# Fitting a nanobody to a helical patch on a CPCC protein

One arginine stands out on our target, a bacterial cysteine-rich CPCC domain-containing protein. It sits on a helix, where the starting nanobody meets it with a salt bridge, a backbone hydrogen bond and hydrophobic packing.

Target: MRKDWFEWYVNELGKAKKWVKFRARYLCPCCFMPTLDERASYDICPICFWEDDGQDSDDADVVRYGPNSDYSLTEARINFNKLFTMYRKTEANIDLLALLRKRETGRRTLYEALQNAIESNSDDDWSIAMDIEVRYRELDFDS

Starting nanobody: EVQLVESGGGLVQAGGSLRLSCVASGIISDDDIMAWYRQPPGNERDWVATIYKDRALFADSVKGRFTVSRDNAKNTLYLQMNSLEPEDTATYYCWDLDNFIWGQGTLVTVSS

Co-folded model of the target and the binder:
Amino acid sequence: MRKDWFEWYVNELGKAKKWVKFRARYLCPCCFMPTLDERASYDICPICFWEDDGQDSDDADVVRYGPNSDYSLTEARINFNKLFTMYRKTEANIDLLALLRKRETGRRTLYEALQNAIESNSDDDWSIAMDIEVRYRELDFDS
Amino acid sequence: EVQLVESGGGLVQAGGSLRLSCVASGIISDDDIMAWYRQPPGNERDWVATIYKDRALFADSVKGRFTVSRDNAKNTLYLQMNSLEPEDTATYYCWDLDNFIWGQGTLVTVSS
């Protein structure tokens, strides 16, 4: 049975003093994967494109009008679950979403590798996920 | 240009086995990150497995039933599918991360 990653994230957040980590990485509050080197540093998650302004579950409904425009974290999580990106499906976003679908396979390959590494908690699976991330980030511009 | 060609699909009864091949037109190595995806009829493509060096990762739905290997001398990636179920019916694709390319796919139909 497939893991409920939202439920898992909320449970881990409840155990943490501040922010959730996995293997020296912080979990992205939108897609729950360990893609952030620091929290609240405006790093953009390579999987869901949430730009981390420090929001998390306790203020997820707030729209800050910062780097994530008029999106709340709550909406971003819903959009990611449905569309594999933080962005909403609107007439204004149709071309953006079509572009992101062309690159979706790489993001999904990384996403699945990270999920496997969390579930196994094995050094080898983590190393594979990190190598995939490096390659994915380096290939972002080549096409 | 690298091209990928899948083969080995066909009709098989539930509980049966198939071995899929993905032949690359260019040289592949253990450093290449390659994956199998599948697209069930009328559905989105789903991740099946990733292989990198001597390690493989699998989707939960296929763990324990599928294995992946590569033969670098033949530029070929393999997917061994055992204990097949009707839900495994799909077009299977190989994919190469470094080249962002898909094969044409090979159809697997599992009958009950």
């Amino acid at each position: 049975m497939r893991k409920d990653w939202f439920e898992w994230y909320v449970n881990e957040l409840g155990k943490a003093k501040k922010w959730v980590k996995f293997r020296a990485r912080y979990l992205c509050p939108c897609c729950f994967m360990p893609t952030l080197d620091e929290r609240a540093s405006y790093d953009i998650c390579p999987i869901c494109f949430w730009e981390d302004d420090g929001q998390d579950s306790d203020d997820a409904d707030v729209v800050r009008y910062g780097p994530n425009s008029d999106y709340s974290l709550t909406e971003a999580r819903i959009n990611f679950n449905k569309l594999f990106t933080m962005y909403r499906k609107t007439e204004a976003n149709i071309d953006l979403l079509a572009l992101l679908r062309k690159r979706e396979t790489g993001r999904r390959t990384l996403y699945e590798a990270l999920q496997n590494a969390i579930e196994s908690n094995s050094d080898d699976d983590w190393s594979i996920a990190m190598d995939i991330e490096v390659r994915y980030r380096e290939l972002d511009f080549d096409s | 240009e690298v091209q990928l060609v899948e083969s080995g699909g066909g009709l098989v009864q539930a509980g049966g086995s198939l071995r899929l091949s993905c032949v690359a037109s260019g040289i592949i190595s253990d450093d290449d990150i390659m994956a199998w995806y599948r697209q069930p009829p009328g559905n989105e493509r789903d991740w099946v497995a990733t292989i990198y060096k001597d390690r493989a990762l699998f989707a939960d739905s296929v763990k324990g039933r599928f294995t992946v290997s590569r033969d670098n001398a033949k530029n070929t990636l393999y997917l061994q599918m055992n204990s097949l179920e009707p839900e495994d019916t799909a077009t299977y694709y190989c994919w190469d991360l470094d080249n962002f390319i898909w094969g044409q796919g090979t159809l697997v139909t599992v009958s009950s």

That arginine is the target's R135, and the binder's framework reaches a second helical stretch around the target's T105, T109 and E112. Both chains are numbered sequentially, without an antibody numbering scheme.

All structures here are models, and the effects on binding are estimates that no experiment has tested. Each mutant carries one change to the binder and is compared with the parent, the best design so far.

## 1. F58Y

Does the F58Y mutant show enhanced affinity over the parent?

Result: No, predicted affinity is greatly diminished.

The binder's F58, in CDR2, only grazes the target's N116. With tyrosine, the model finds no reliable placement for the binder. So slight a contact doesn't explain the drop.

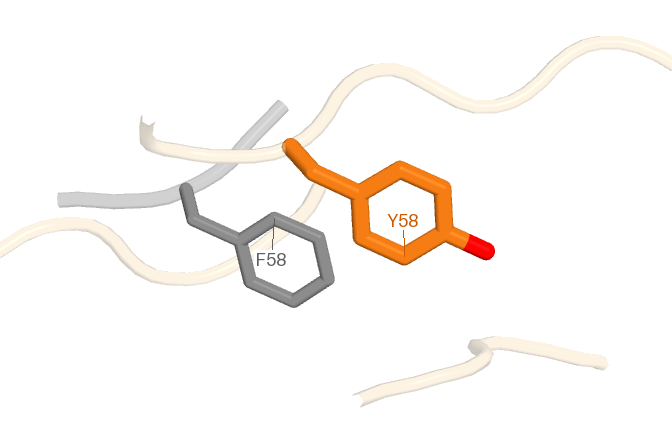
F58Y, with the old side chain gray and the new one orange; target residues, blue in these close-ups, are too distant to appear here. Each close-up shows one of several predicted models, with close polar atoms joined by dashes; some don't hold up in repeat predictions, and the text doesn't count them.

## 2. L97D

What would you expect from L97D in CDR3?

Result: Expect stronger binding, probably.

Leucine only brushes the target's G106, R135 and L139. Aspartate rests against the target's T105 and Y136 and hydrogen bonds to the latter, suggesting that a short polar group suits this spot.

The pose also shifts. The binder's Y37 trades a hydrogen bond to the target's T109 for one to T105, and the binder's E44 pairs with the target's K89, so the gain may be spread out. This mutant becomes the parent.

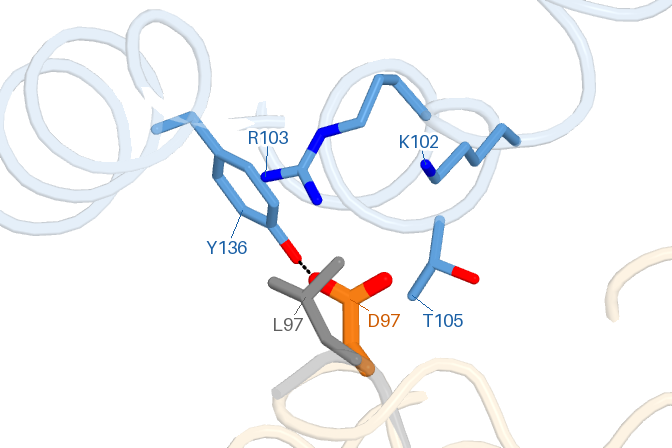
L97D near target K102, R103, T105 and Y136, with the old binder laid onto the new pose.

## 3. W95T

Following W95T, how does the binder compare with the parent?

Result: It is predicted to bind far worse.

In CDR3, W95 both packs against and hydrogen bonds to the target's T105. Threonine keeps only the packing. The binder shifts, losing the bond from its Y37 to the T105 backbone and the salt bridge from its K63 to the target's E112. The large indole probably helps hold the pose.

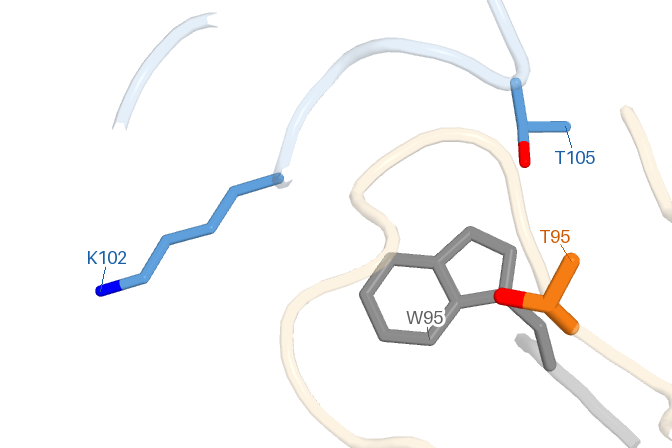
W95T beside target K102 and T105.

## 4. T50N

Does T50N push affinity up or down?

Result: Sharply down, in the model.

The binder's T50, in CDR2, lies against the target's T109 and hydrogen bonds to it. Asparagine leaves no dependable pose. It can form hydrogen bonds too, but its longer, flat amide may not reproduce threonine's compact fit.

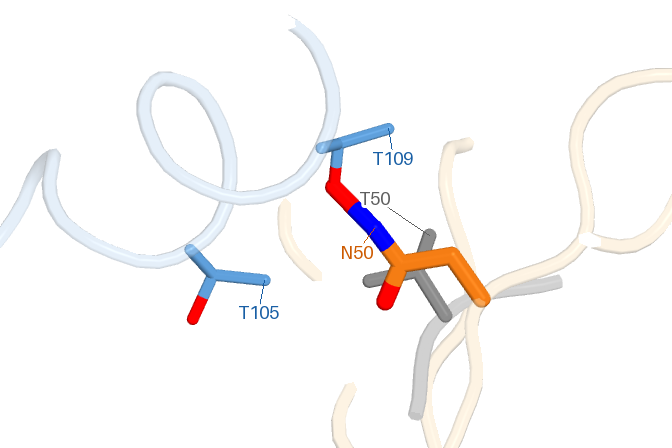
T50N beside target T105 and T109.

## 5. D97F

What is the expected binding outcome of D97F?

Result: Probably much diminished binding.

Phenylalanine gives up aspartate's hydrogen bond to the target's Y136 and spreads across G106, T109, I132, R135, Y136 and L139. That looks generous, but the pose moves, and the binder's T50 loses its bond to the target's T109. The ring may gain its contacts at its neighbors' expense.

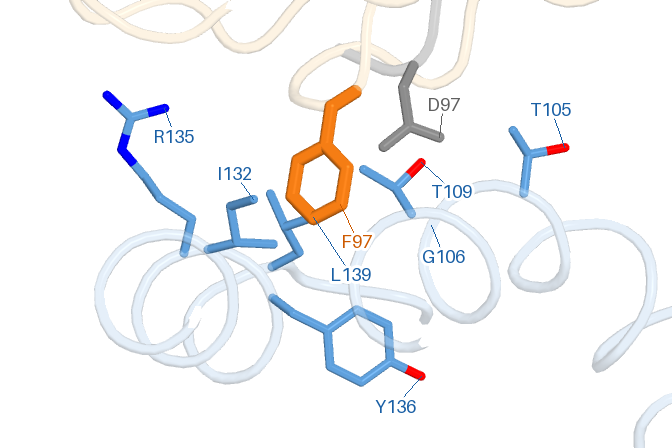
D97F among target T105, G106, T109, I132, R135, Y136 and L139.

## 6. L57K

Does L57K enhance affinity over the parent?

Result: No, computed affinity falls steeply.

The binder's L57, in CDR2, sits against the target's E112 and A113. Lysine could in principle pair with that glutamate, yet no convincing complex emerges. A plausible reading is that this position needs a nonpolar side chain and poorly tolerates a charge.

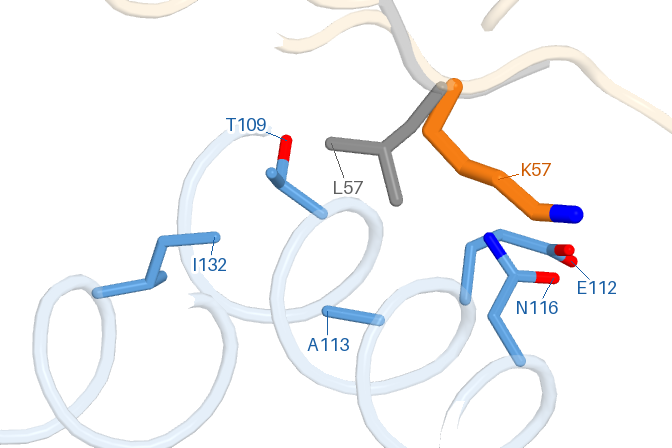
L57K laid onto the parent's pose, near target T109, E112, A113, N116 and I132.

## 7. S29T

What would you expect if the binder carried S29T?

Result: Expect roughly unchanged binding.

Neither serine nor threonine at this CDR1 position keeps a lasting contact with the target, so the extra methyl has little to act on. The binder's Y52 slips off the target's D131 at no evident cost.

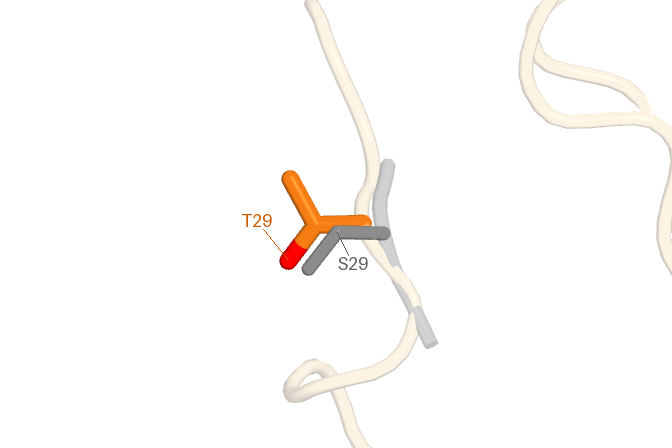
S29T, with no target residue near enough to draw.

## 8. D97E

After D97E, how does the binder compare with the parent?

Result: It is expected to bind much worse.

Glutamate keeps the charge but reaches one carbon farther. It forms a salt bridge with the target's R103 and a hydrogen bond to the G106 backbone, while losing the hydrogen bond to Y136. The pose shifts, and the binder's W47 leaves the target's R108.

With leucine and phenylalanine also behind aspartate, short length seems to matter here, and charge alone is not enough.

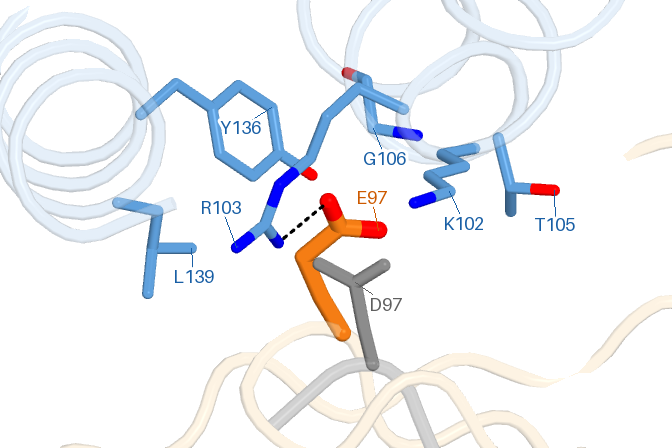
D97E among target K102, R103, T105, G106, Y136 and L139.

## 9. F58Y

On the parent carrying D97, does F58Y move affinity up or down?

Result: The prediction is far down.

The binder's F58 now skims the target's E112, and tyrosine again yields no trustworthy pose. The contacts still offer no explanation.

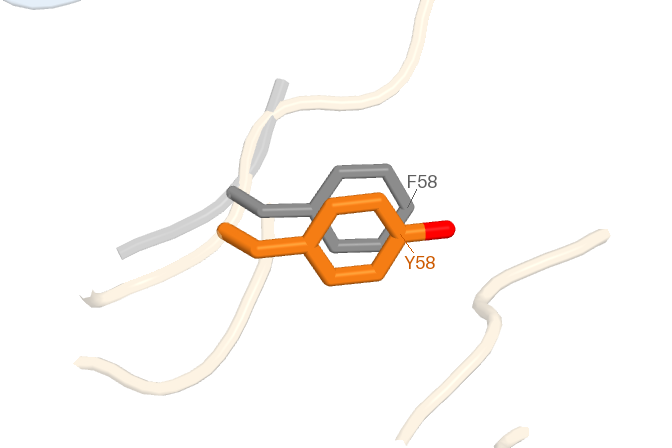
F58Y, with no target residue within drawing range.

## 10. L57I

What binding outcome is expected from L57I?

Result: Probably improved binding.

Isoleucine keeps leucine's packing on the target's E112 and A113 and adds T109, I128 and I132, bridging both helical stretches. Branching closer to the backbone apparently fits this partly hydrophobic surface better.

The binder's W47 also gains contact with the target's T109, although the salt bridge from the binder's E44 to the target's K89 goes. The new parent carries L97D and L57I.

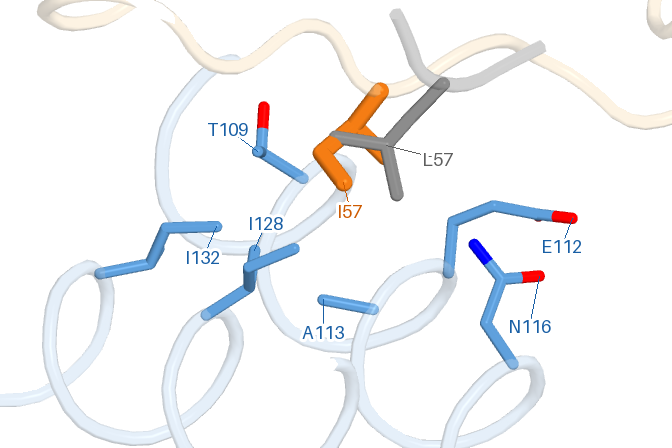
L57I among target T109, E112, A113, N116, I128 and I132.

## 11. F58Y

With I57 next door, does F58Y show enhanced affinity?

Result: No, predicted affinity is comparable.

Both rings merely graze the target's E112. The same change was very costly in earlier parents, so tolerance seems to depend on the surrounding design, though the contacts don't show how. The parent keeps F58.

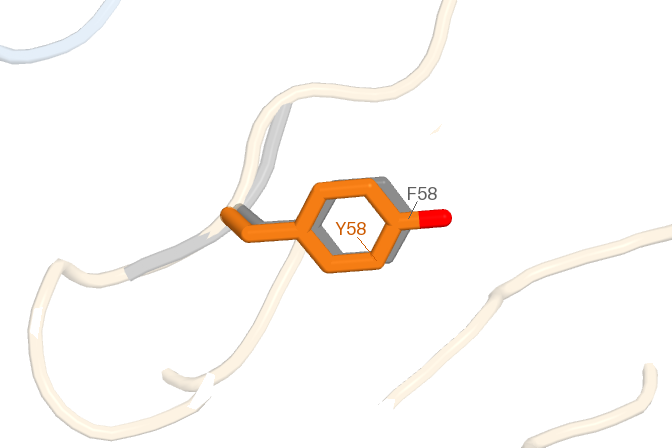
F58Y, with no target residue close enough to show.

## 12. F100H

What would you expect from F100H?

Result: Expect about the same binding.

In CDR3, F100 lies against the target's K102 and R103. The smaller, more polar histidine only brushes K102, and the binder's E44 loses its salt bridge to the target's R101. Neither interaction appears decisive.

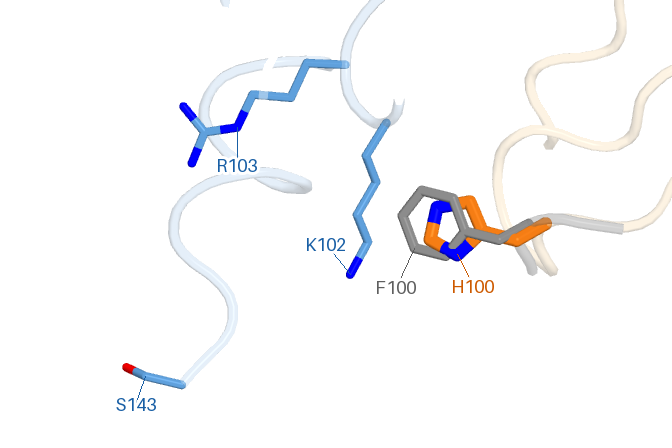
F100H near target K102, R103 and S143.

## 13. D31K

Following D31K, how does the binder measure up to the parent?

Result: It binds comparably in the model.

The binder's D31, in CDR1, makes a backbone hydrogen bond to the target's R135, which lysine reduces to a glancing contact. Reversing a charge near arginine sounds risky, but the aspartate has no salt bridge to lose.

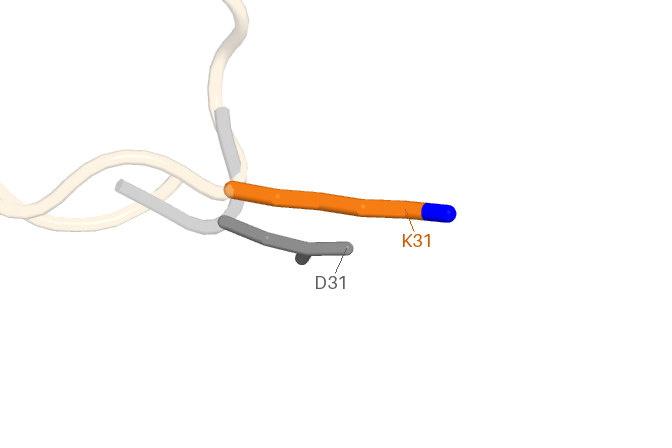
D31K, with no target residue near enough to appear.

## 14. A35V

Does A35V send affinity up or down?

Result: Steeply down, by prediction.

The binder's A35, at the end of CDR1, only just reaches the target's T105. With valine, the model cannot settle on a pose. The extra bulk may crowd the interface or the binder's own side chains.

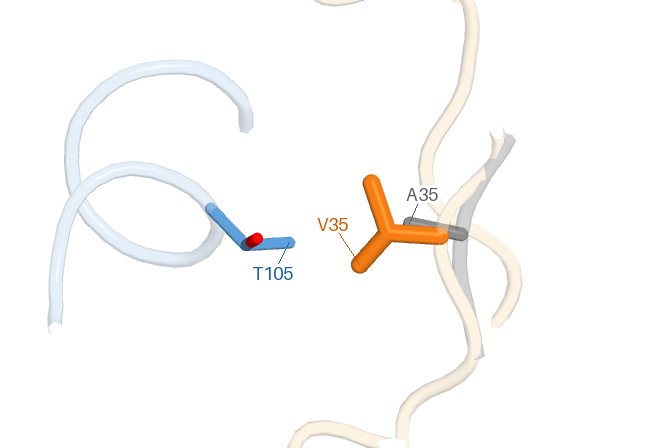
A35V laid onto the parent's pose, beside target T105.

## 15. F58H

What is the expected effect of F58H?

Result: Probably unchanged binding.

Like phenylalanine, histidine makes only marginal contact with the target's E112. In this parent, none of the rings tried at position 58 seems to contribute much directly.

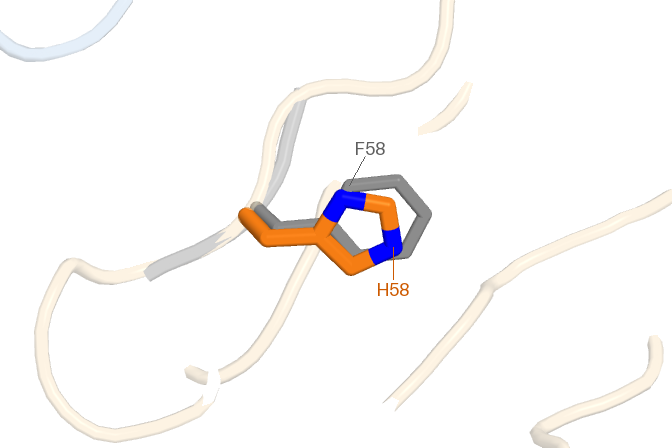
F58H, with no target residue in drawing range.

## 16. D98G

Does the D98G mutant improve on the parent's affinity?

Result: No, modeled affinity is diminished.

The binder's D98, in CDR3, forms a salt bridge with the target's R135. Glycine holds no stable contact, and the binder's Y37 also loses its bond to the target's T105 backbone. The missing charge pair is the likely cause, perhaps along with a looser loop.

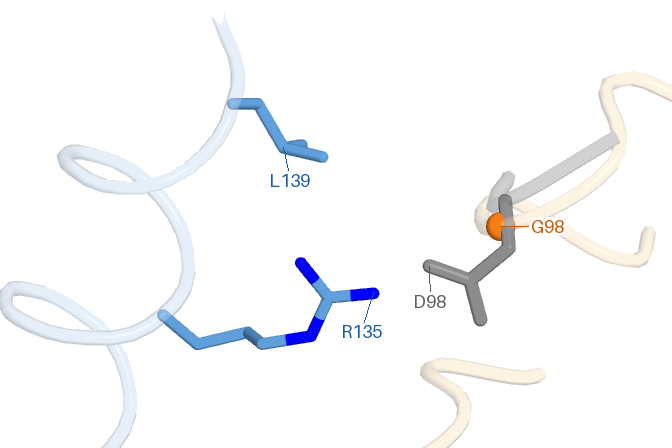
D98G near target R135 and L139.

## 17. D31S

What would you expect with D31S in the binder?

Result: Expect little change in binding.

Serine, like lysine, drops the backbone hydrogen bond and only brushes the target's R135. Acidic, basic and neutral residues all fare similarly here, so this bond looks dispensable.

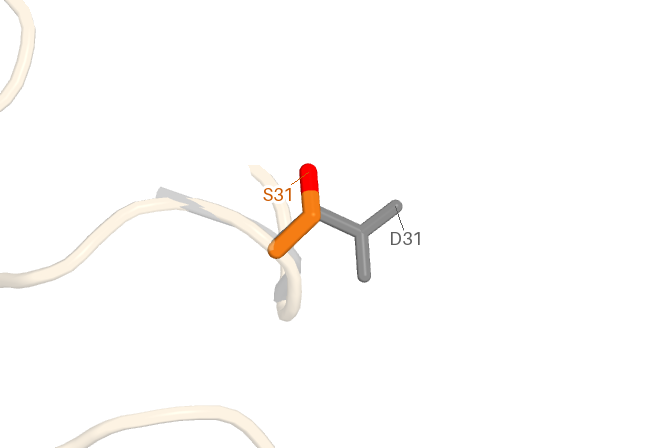
D31S, with no target residue close enough to draw.

## What this target wants

The best design carries L97D and L57I. It has a confidently modeled interface and is predicted to bind far better than the start.

Final nanobody: EVQLVESGGGLVQAGGSLRLSCVASGIISDDDIMAWYRQPPGNERDWVATIYKDRAIFADSVKGRFTVSRDNAKNTLYLQMNSLEPEDTATYYCWDDDNFIWGQGTLVTVSS

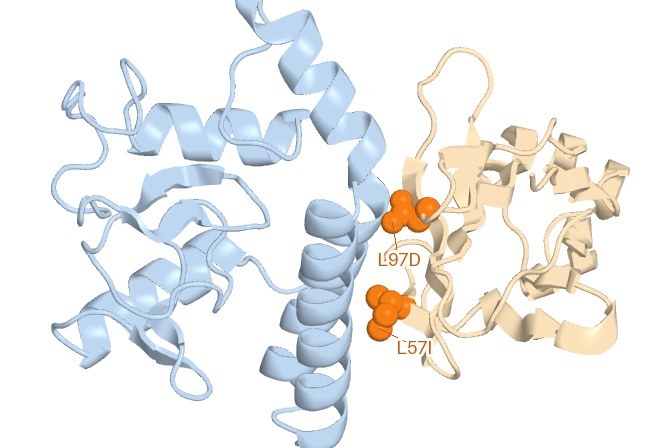
The final complex, with the target pale blue, the binder pale orange and the changed side chains as orange spheres.

The predictions favor a close fit around the target's T105 and T109. The binder supplies it with the large indole of W95, the compact hydroxyl-bearing T50 and a small A35. Its framework Y37 and W47 also contact this helix, though neither was varied.

At binder position 57, the models prefer nonpolar isoleucine, reaching across to the target's I128 and I132. At 97 they prefer short aspartate, which in the final model packs on the target's T105 without the earlier hydrogen bond to Y136. At 98 they favor keeping the acid that pairs with the target's R135.

Binder positions 29, 31 and 100 tolerate the changes tried, as does 58 once I57 is present. The predictions argue against lysine at 57, larger residues at 35, 50 or 97, and trimming W95 or D98. Extra contacts appear to be little help when they displace the rest of the interface.